# Fitting a minibinder to a Cronobacter tail fiber assembly protein

How does a small helical protein grip a surface where greasy side chains lie among polar ones? It must cover the nonpolar patches closely without burying polar groups that are left with no hydrogen-bond partner. Here the surface belongs to a tail fiber assembly protein from Cronobacter, possibly just one domain of it, and the minibinder has 71 residues.

Target: MKMYFSQATQGFYAEGVSTLPEDAHEIDIAEWQSLVAGQAEGKRIDFTTLPPCLKEREITRDDEIMLAEQKRSLLIDNANTVMNNSQWPGKAALGRLKDTERVSYVMWLNYLDALHAVDISKASDIIWPEKPEV

Starting binder: SNALEEAAERLLNGVIKTDWHRDALKNVYLYYLVMYDMEVEENGASEEERDEAMEEKIEKLREAVKKIEAQ

Co-folded model of the target and the binder:
């Protein structure tokens, strides 16, 4: 099976799988595999060279926003895990929270509220709420 | 090898949904399709003897690409 690339479409094409564009250039399979592996690791493929090469990917504002959304989601999940593993929601509902537990539970709930209030559009400029101890 | 698997898992789980992610998924799908066909030809195996684990992975990636392209 022969592999091809196109500078015009910035894509790869396999013989017998895809219709080849007019500007298709054959690429060695081992070289193509290295490019795909590099892209999977977060690099970009630069199609302006013959053959294409790997370049560092410039992080866009949209990428930064998405990374911030992932971080907030992770921190929220961690906060809920801490509170649920400590059984604070159930203890609160049954009046079984100790005074020290109630202080900690309030701190984690305030942290969770702060996480929900984060303005994701600030991306890398976000000042993240400080995680409570224990 | 693990980088491609991690990329496929991220795409299938919807962790990253950028244009870069879409292009990377298509390349990962094409990679496994080509590797599968080359394995059959190089090892002399019939199509019926193709690696079932590889076929399952290819099918999952195909469905993921279709979903992304439909959006």
């Amino acid at each position: 099976m022969k592999m091809y690339f196109s500078q015009a479409t910035q894509g790869f094409y396999a013989e017998g799988v895809s219709t080849l564009p007019e500007d298709a250039h054959e690429i060695d399979i081992a070289e193509w595999q290295s490019l795909v592996a590099g892209q999977a690791e977060g690099k970009r493929i630069d199609f302006t060279t013959l053959p294409p090469c790997l370049k560092e990917r410039e992080i866009t504002r949209d990428d930064e926003i998405m990374l911030a959304e992932q971080k907030r989601s992770l921190l929220i999940d961690n906060a809920n895990t801490v509170m649920n593993n400590s059984q604070w929601p159930g203890k609160a509902a049954l009046g079984r929270l100790k005074d020290t537990e109630r202080v900690s539970y309030v701190m984690w709930l305030n942290y969770l509220d702060a996480l929900h209030a984060v303005d994701i559009s600030k991306a890398s400029d976000i000042i993240w709420p400080e995680k409570p101890e224990v | 090898s693990n980088a491609l698997e991690e990329a496929a898992e991220r795409l299938l789980n919807g962790v990253i949904k950028t244009d870069w992610h879409r292009d990377a998924l298509k390349n990962v799908y094409l990679y496994y399709l080509v590797m599968y066909d080359m394995e059959v030809e190089e090892n002399g195996a019939s199509e019926e003897e193709r690696d079932e684990a590889m076929e399952e992975k290819i099918e999952k990636l195909r469905e993921a690409v279709k979903k992304i392209e439909a959006q």

All structures and binding outcomes here come from computation, not from measurement. Mutations always belong to the binder, and each mutant is built from and compared with the reference, the best design so far.

## 1. A3G, N27Y, V34I

A3 sits in helix 1, N27 and V34 in helix 2. The starting binder has no reliable pose, so their contacts are unknown. If it acquires these mutations, which way would predicted binding move?

Result: Downward. The mutant also lacks a reliable pose. Glycine may loosen helix 1, but no contacts are available to explain the decline.

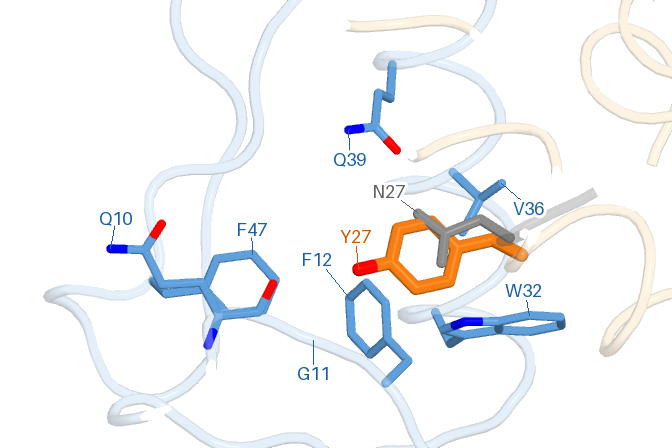
N27Y near target F12, V36 and Q39, with the old side chain gray, the new one orange and target residues blue. In every panel, a dashed line is a polar contact in that particular model; some don't hold up in repeat predictions, and the text doesn't count them.

## 2. D23Y, V28Y, L33V

These helix 2 residues likewise have no known partners. Which direction does modelled binding take with two new tyrosines and a smaller side chain at 33?

Result: Down. Adding aromatic bulk produces no dependable pose, and the cause remains open.

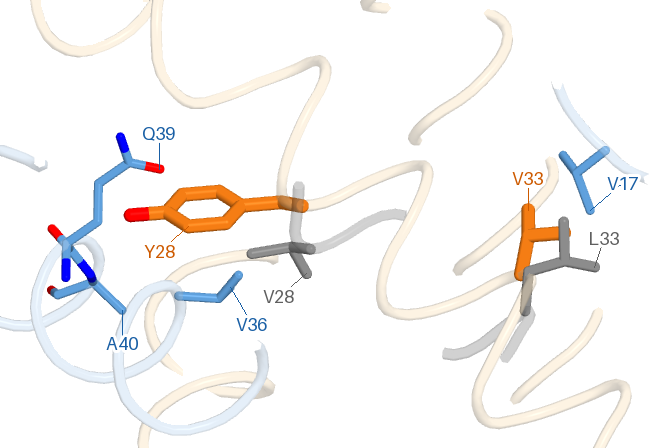
V28Y and L33V near target V17, V36, Q39 and A40.

## 3. L4I, W20F, D23S

L4 lies in helix 1, W20 and D23 in helix 2, all without established contacts. Would dropping this mutant from a panel mean missing a better predicted binder?

Result: Yes, it is predicted to bind better and becomes the reference. A credible pose emerges: F20 rests against target Q39, G42 and R57, S23 hydrogen-bonds to target Q39, and I4 has no consistent partner. The smaller ring and short, neutral hydroxyl may let helix 2 approach closely, though the credit cannot be divided.

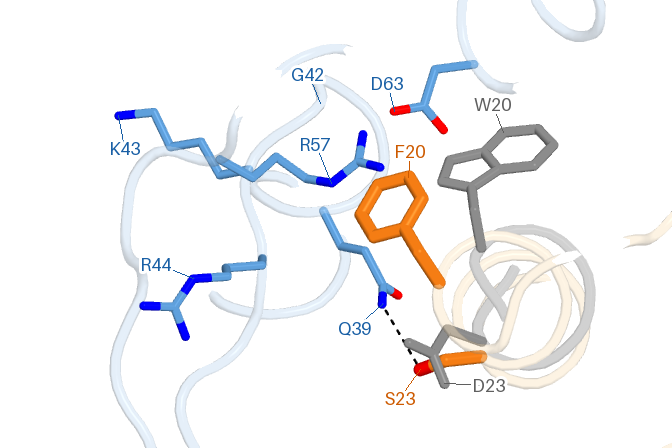
W20F and D23S near target Q39, G42 and R57, with the old binder overlaid on the new pose.

## 4. F20W, N27D, E69L

In helix 2, F20 lies on target Q39, G42 and R57, while N27 touches target F12 and V36 and hydrogen-bonds to Q39. Binder E69, in helix 3, hydrogen-bonds to target S18. Where does this mutant land in predicted binding?

Result: Below the reference, with no trustworthy pose. Tryptophan may fit poorly, aspartate brings charge beside nonpolar residues, and a leucine side chain cannot hydrogen-bond. Any of these could matter.

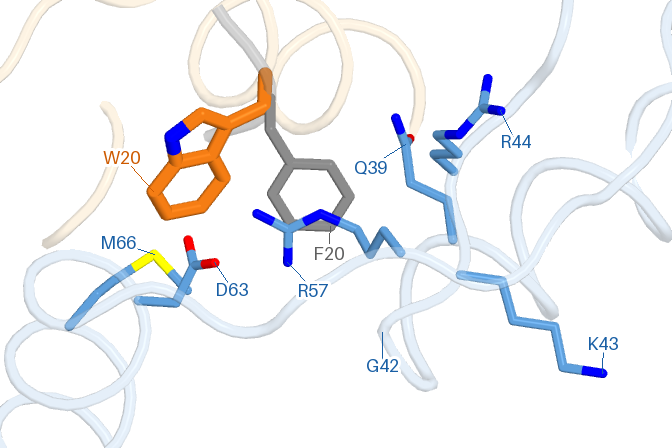
F20W near target Q39, G42 and R57, with the mutant overlaid on the earlier pose.

## 5. S23H

The hydroxyl of S23, in helix 2, hydrogen-bonds to target Q39. Does histidine weaken predicted binding?

Result: Yes, and this change alone makes the pose uncertain. Histidine can hydrogen-bond too, so its size or geometry is the likely problem.

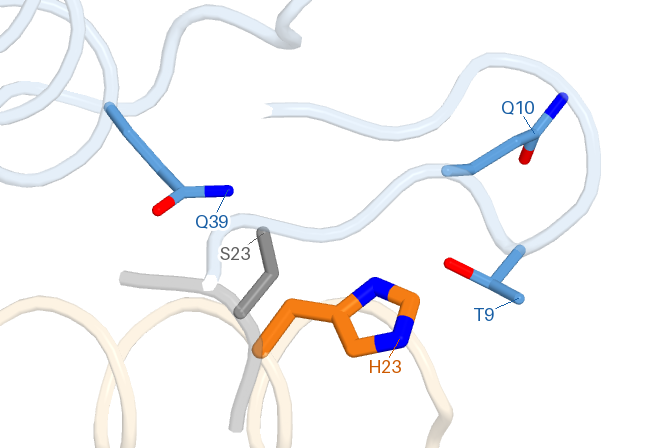
S23H near target T9, Q10 and Q39.

## 6. F20A, N27T, L30F

Along helix 2, F20 and N27 both meet target Q39, and L30 nestles against target F12 and W32. Supposing the reference takes these mutations, where would modelled binding go?

Result: Sharply downward, leaving no clear pose. Alanine gives up the ring's packing surface, threonine may not reach Q39, and phenylalanine may crowd the target's aromatics.

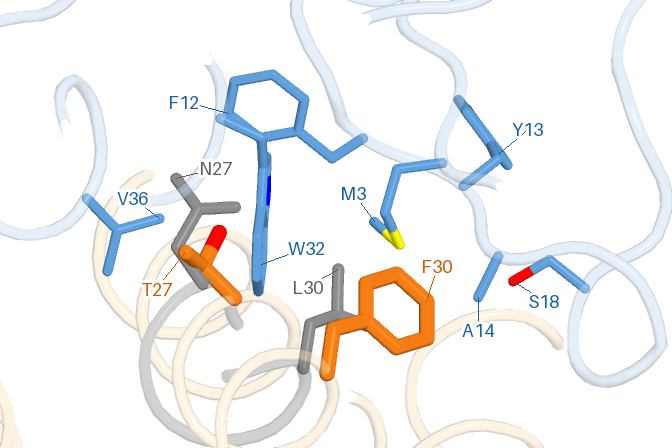
L30F and N27T near target F12, Y13, W32 and V36.

## 7. H21I, K26H, V65A

In helix 2, H21 touches target D62, D63 and M66, hydrogen-bonding to D63, and K26 bonds to the backbone of target F12. V65, in helix 3, touches target V17. Which way does predicted binding move?

Result: Downward, and the pose becomes doubtful. Isoleucine cannot keep the bond to D63, and the shorter histidine and alanine may fall short of their partners.

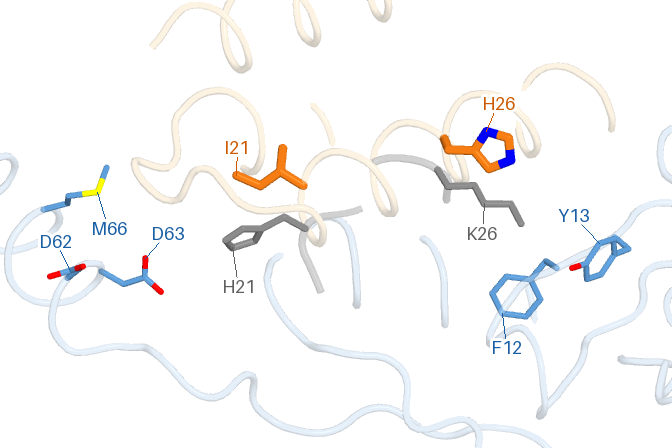
H21I and K26H near target F12, D62, D63 and M66.

## 8. E69D

Binder E69 hydrogen-bonds from helix 3 to target S18. Would skipping its shorter relative, aspartate, mean overlooking a better predicted binder?

Result: No, modelled binding is about the same, and the reference stays. D69 keeps the bond to S18, although binder N27 loses contact with target F12. Either carboxylate appears able to reach the serine.

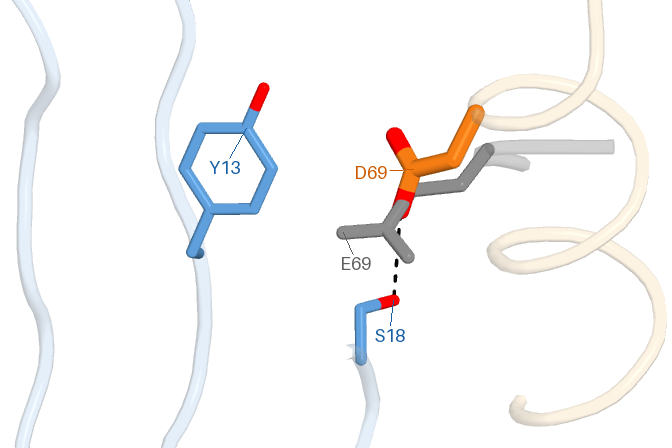
E69D near target Y13 and S18.

## 9. F20H, V34A, R62I

In helix 2, F20 covers target Q39, G42 and R57, and V34 meets target I29 and W32. R62, in helix 3, hydrogen-bonds to the backbone of target G16. How does this mutant's predicted binding compare with the reference's?

Result: It falls far below, without a convincing pose. A more polar ring, a smaller hydrophobic side chain and the removal of a hydrogen-bond donor may each contribute.

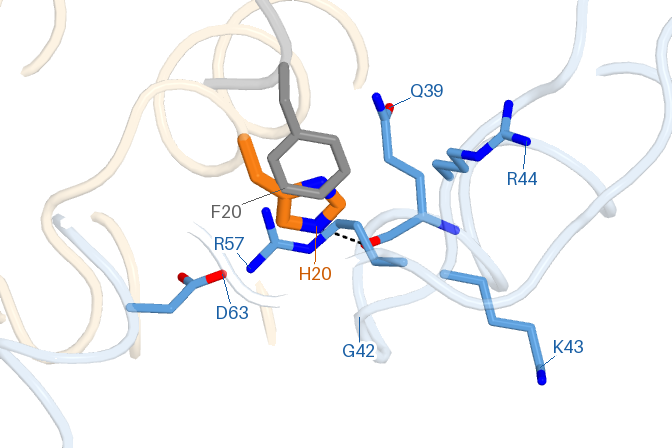
F20H near target Q39, G42 and R57.

## 10. R10K, L11V, F20L

In helix 1, R10 hydrogen-bonds to target S73 and L11 has no regular target partner. F20 makes its helix 2 contacts with target Q39, G42 and R57. Do these conservative swaps weaken modelled binding?

Result: Yes, and the pose is no longer reliable. Leucine may be a poor substitute for a flat ring, but the helix 1 changes could also be responsible.

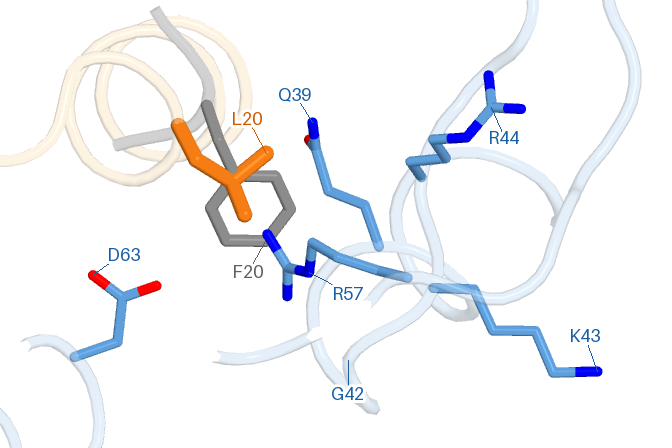
F20L near target Q39, G42 and R57.

## 11. F20K, A24N, R62E

F20 and A24 both press on target Q39 from helix 2, while R62 bonds from helix 3 to the backbone of target G16. With these mutations, which way would predicted binding go?

Result: Steeply down, with no dependable pose. Lysine would bring positive charge near target R57, asparagine makes a nonpolar contact polar, and glutamate cannot donate arginine's hydrogen bond. Their effects are not separable.

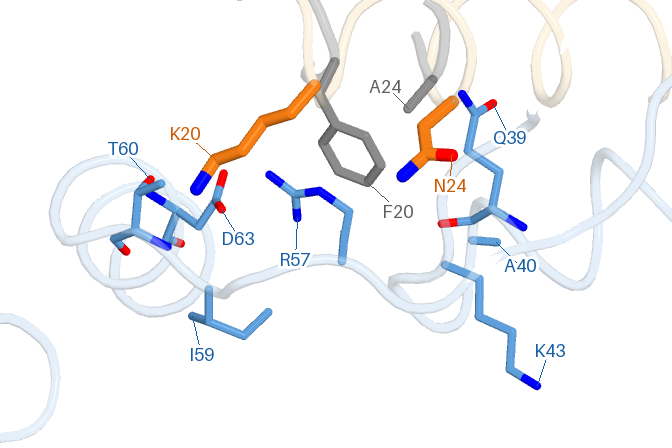
F20K and A24N near target Q39, A40 and R57, with the mutant overlaid on the earlier pose.

## 12. R10N, L11K, E69I

Binder R10 (helix 1) and E69 (helix 3) hydrogen-bond to target S73 and S18, respectively. L11 (helix 1) makes no lasting target contact. Which direction does computed binding take?

Result: Far downward, and the pose is uncertain. Both serine bonds are at risk, and lysine at 11 may disturb the binder's own packing.

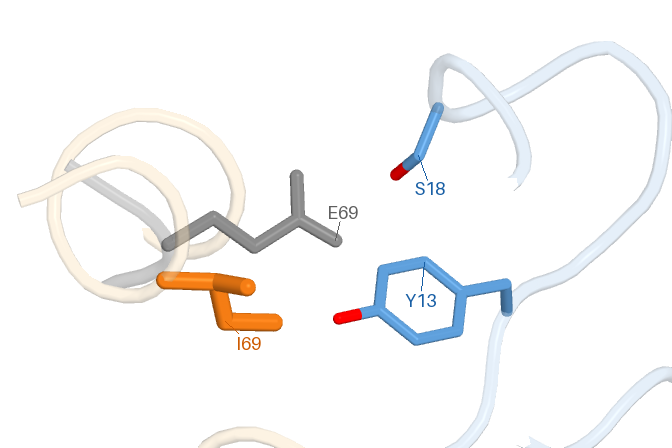
E69I near target Y13 and S18, with the mutant overlaid on the earlier pose.

## 13. V15G

V15, in the loop after helix 1, only grazes target E69. Would leaving out the glycine mutant mean missing a better predicted binder?

Result: Yes, its predicted binding is far better, making it the reference. G15 merely brushes target M66, but the pose shifts: binder A3 now meets target E41, and I4 meets target V36 and A37. Binder H21 lets go of target D63, and K26 loses its backbone bond to target F12. A more flexible loop plausibly lets helix 1 settle onto the target.

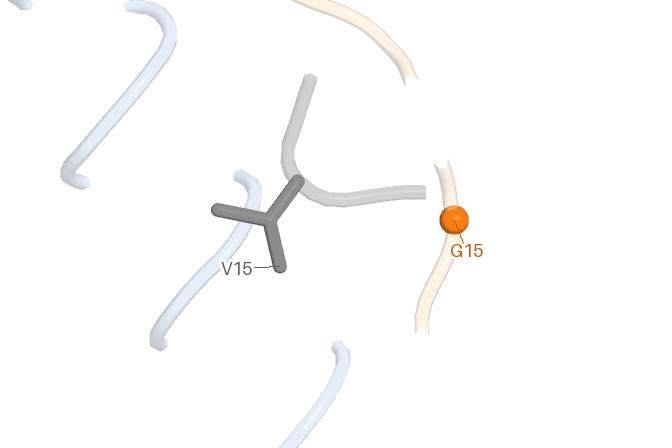
V15G, with the old binder overlaid on the new pose and no target residue close enough to draw.

## 14. E47P

E47 sits in the loop after helix 2, with no persistent target contact. Where does proline place predicted binding relative to the reference?

Result: Far below it. P47 has no steady partner either, yet the pose moves. Binder H21 and K26 regain their hydrogen bonds and L30 meets target W32, while N27, L30 and V34 lose target F12, Y13 and M1, respectively. Proline's rigid backbone may alter how the helices sit.

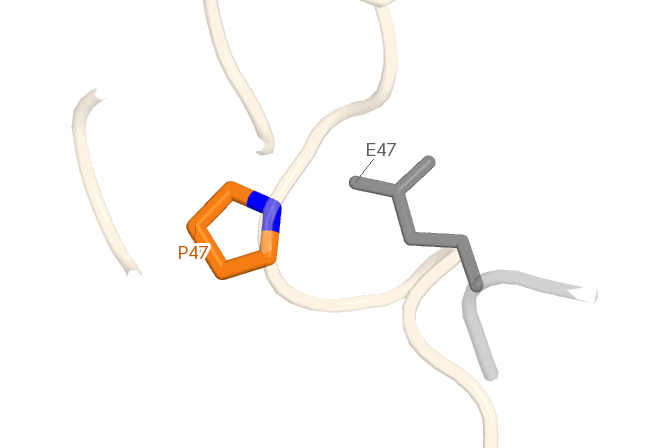
E47P, with the old binder overlaid on the new pose and no target residue within drawing range.

## 15. H21E, A24L, L33K

All three lie in helix 2: H21 touches target M66, A24 touches target Q39, and L33 skims target V17. Do these mutations weaken predicted binding?

Result: No, they strengthen it, and this mutant becomes the reference. L24 spans target Q39 and A40, E21 has no consistent partner, and K33 still skims V17. Binder M38 picks up target M1, while M35 loses target W32 and D37 loses M1. Leucine's wider coverage is a plausible cause, though it is not tested alone.

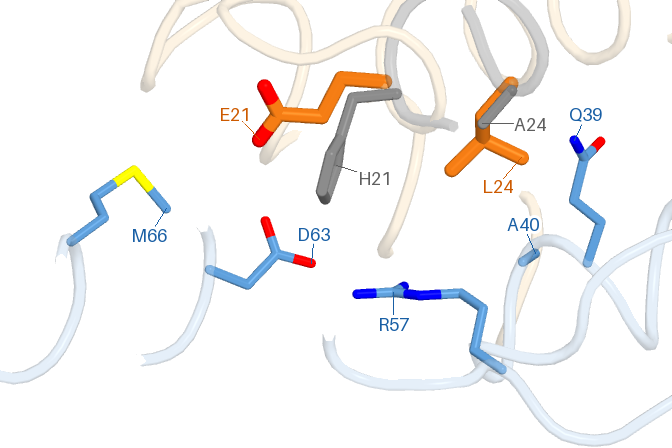
A24L and H21E near target Q39, A40, D63 and M66.

## 16. L24Q, M35L, D37I

In helix 2, L24 covers target Q39 and A40, M35 touches target Q33, and D37 lightly brushes target M1 and V17. If the reference gains these mutations, where would predicted binding move?

Result: Essentially nowhere, so the reference stays. Q24 loses A40 but still touches Q39 and hydrogen-bonds to its backbone. L35 has no steady partner, while I37 rests on M1. Binder F20 adds target K43 and R44, L30 trades target Y13 for W32, and M38 loses target I29. The gains and losses may cancel.

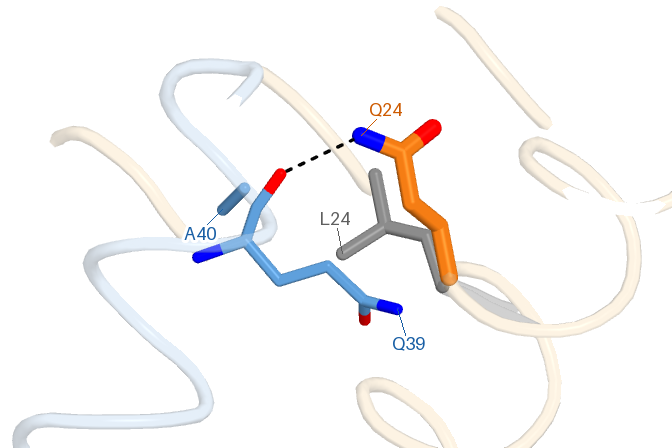
L24Q near target Q39 and A40.

## What does this target want from a binder?

The best design is mutant 15, which carries L4I, V15G, W20F, H21E, D23S, A24L and L33K. It has a confidently modelled interface and is predicted to bind far better than the start.

Final binder: SNAIEEAAERLLNGGIKTDFERSLLKNVYLYYKVMYDMEVEENGASEEERDEAMEEKIEKLREAVKKIEAQ

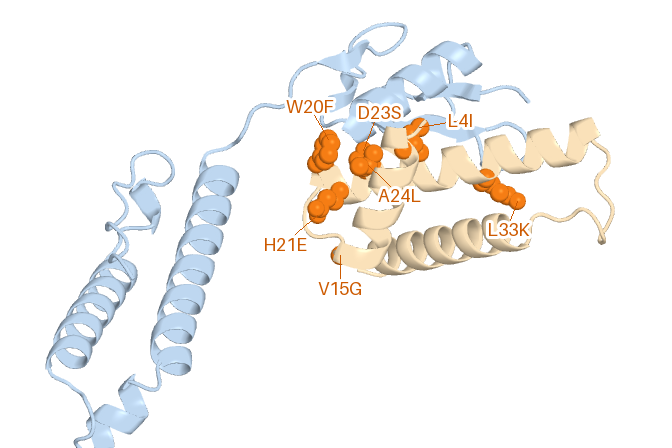
The final complex, with the target pale blue, the binder pale orange and side chains that differ from the start as orange spheres.

The predictions favor a helix 2 that surrounds target Q39, using phenylalanine at 20, a small hydroxyl at 23, leucine at 24 and a neutral amide at 27. Glutamine at 24 also appears tolerable alongside other changes. Every replacement of F20 fares worse, though always with accompanying mutations.

Farther along, the modelled interface is largely hydrophobic. Binder L30 meets target F12 and Y13, Y31 meets W32 and Q33, V34 meets M1, M3 and W32, M35 meets Q33, and M38 meets M1 and I29. In helix 1, binder A3, I4 and A7 lay compact nonpolar side chains against target V36, A37, A40 and E41.

The clearest single-mutation lessons are that the predictions favor glycine at loop position 15 and disfavor both a bulky histidine at 23 and proline at loop position 47.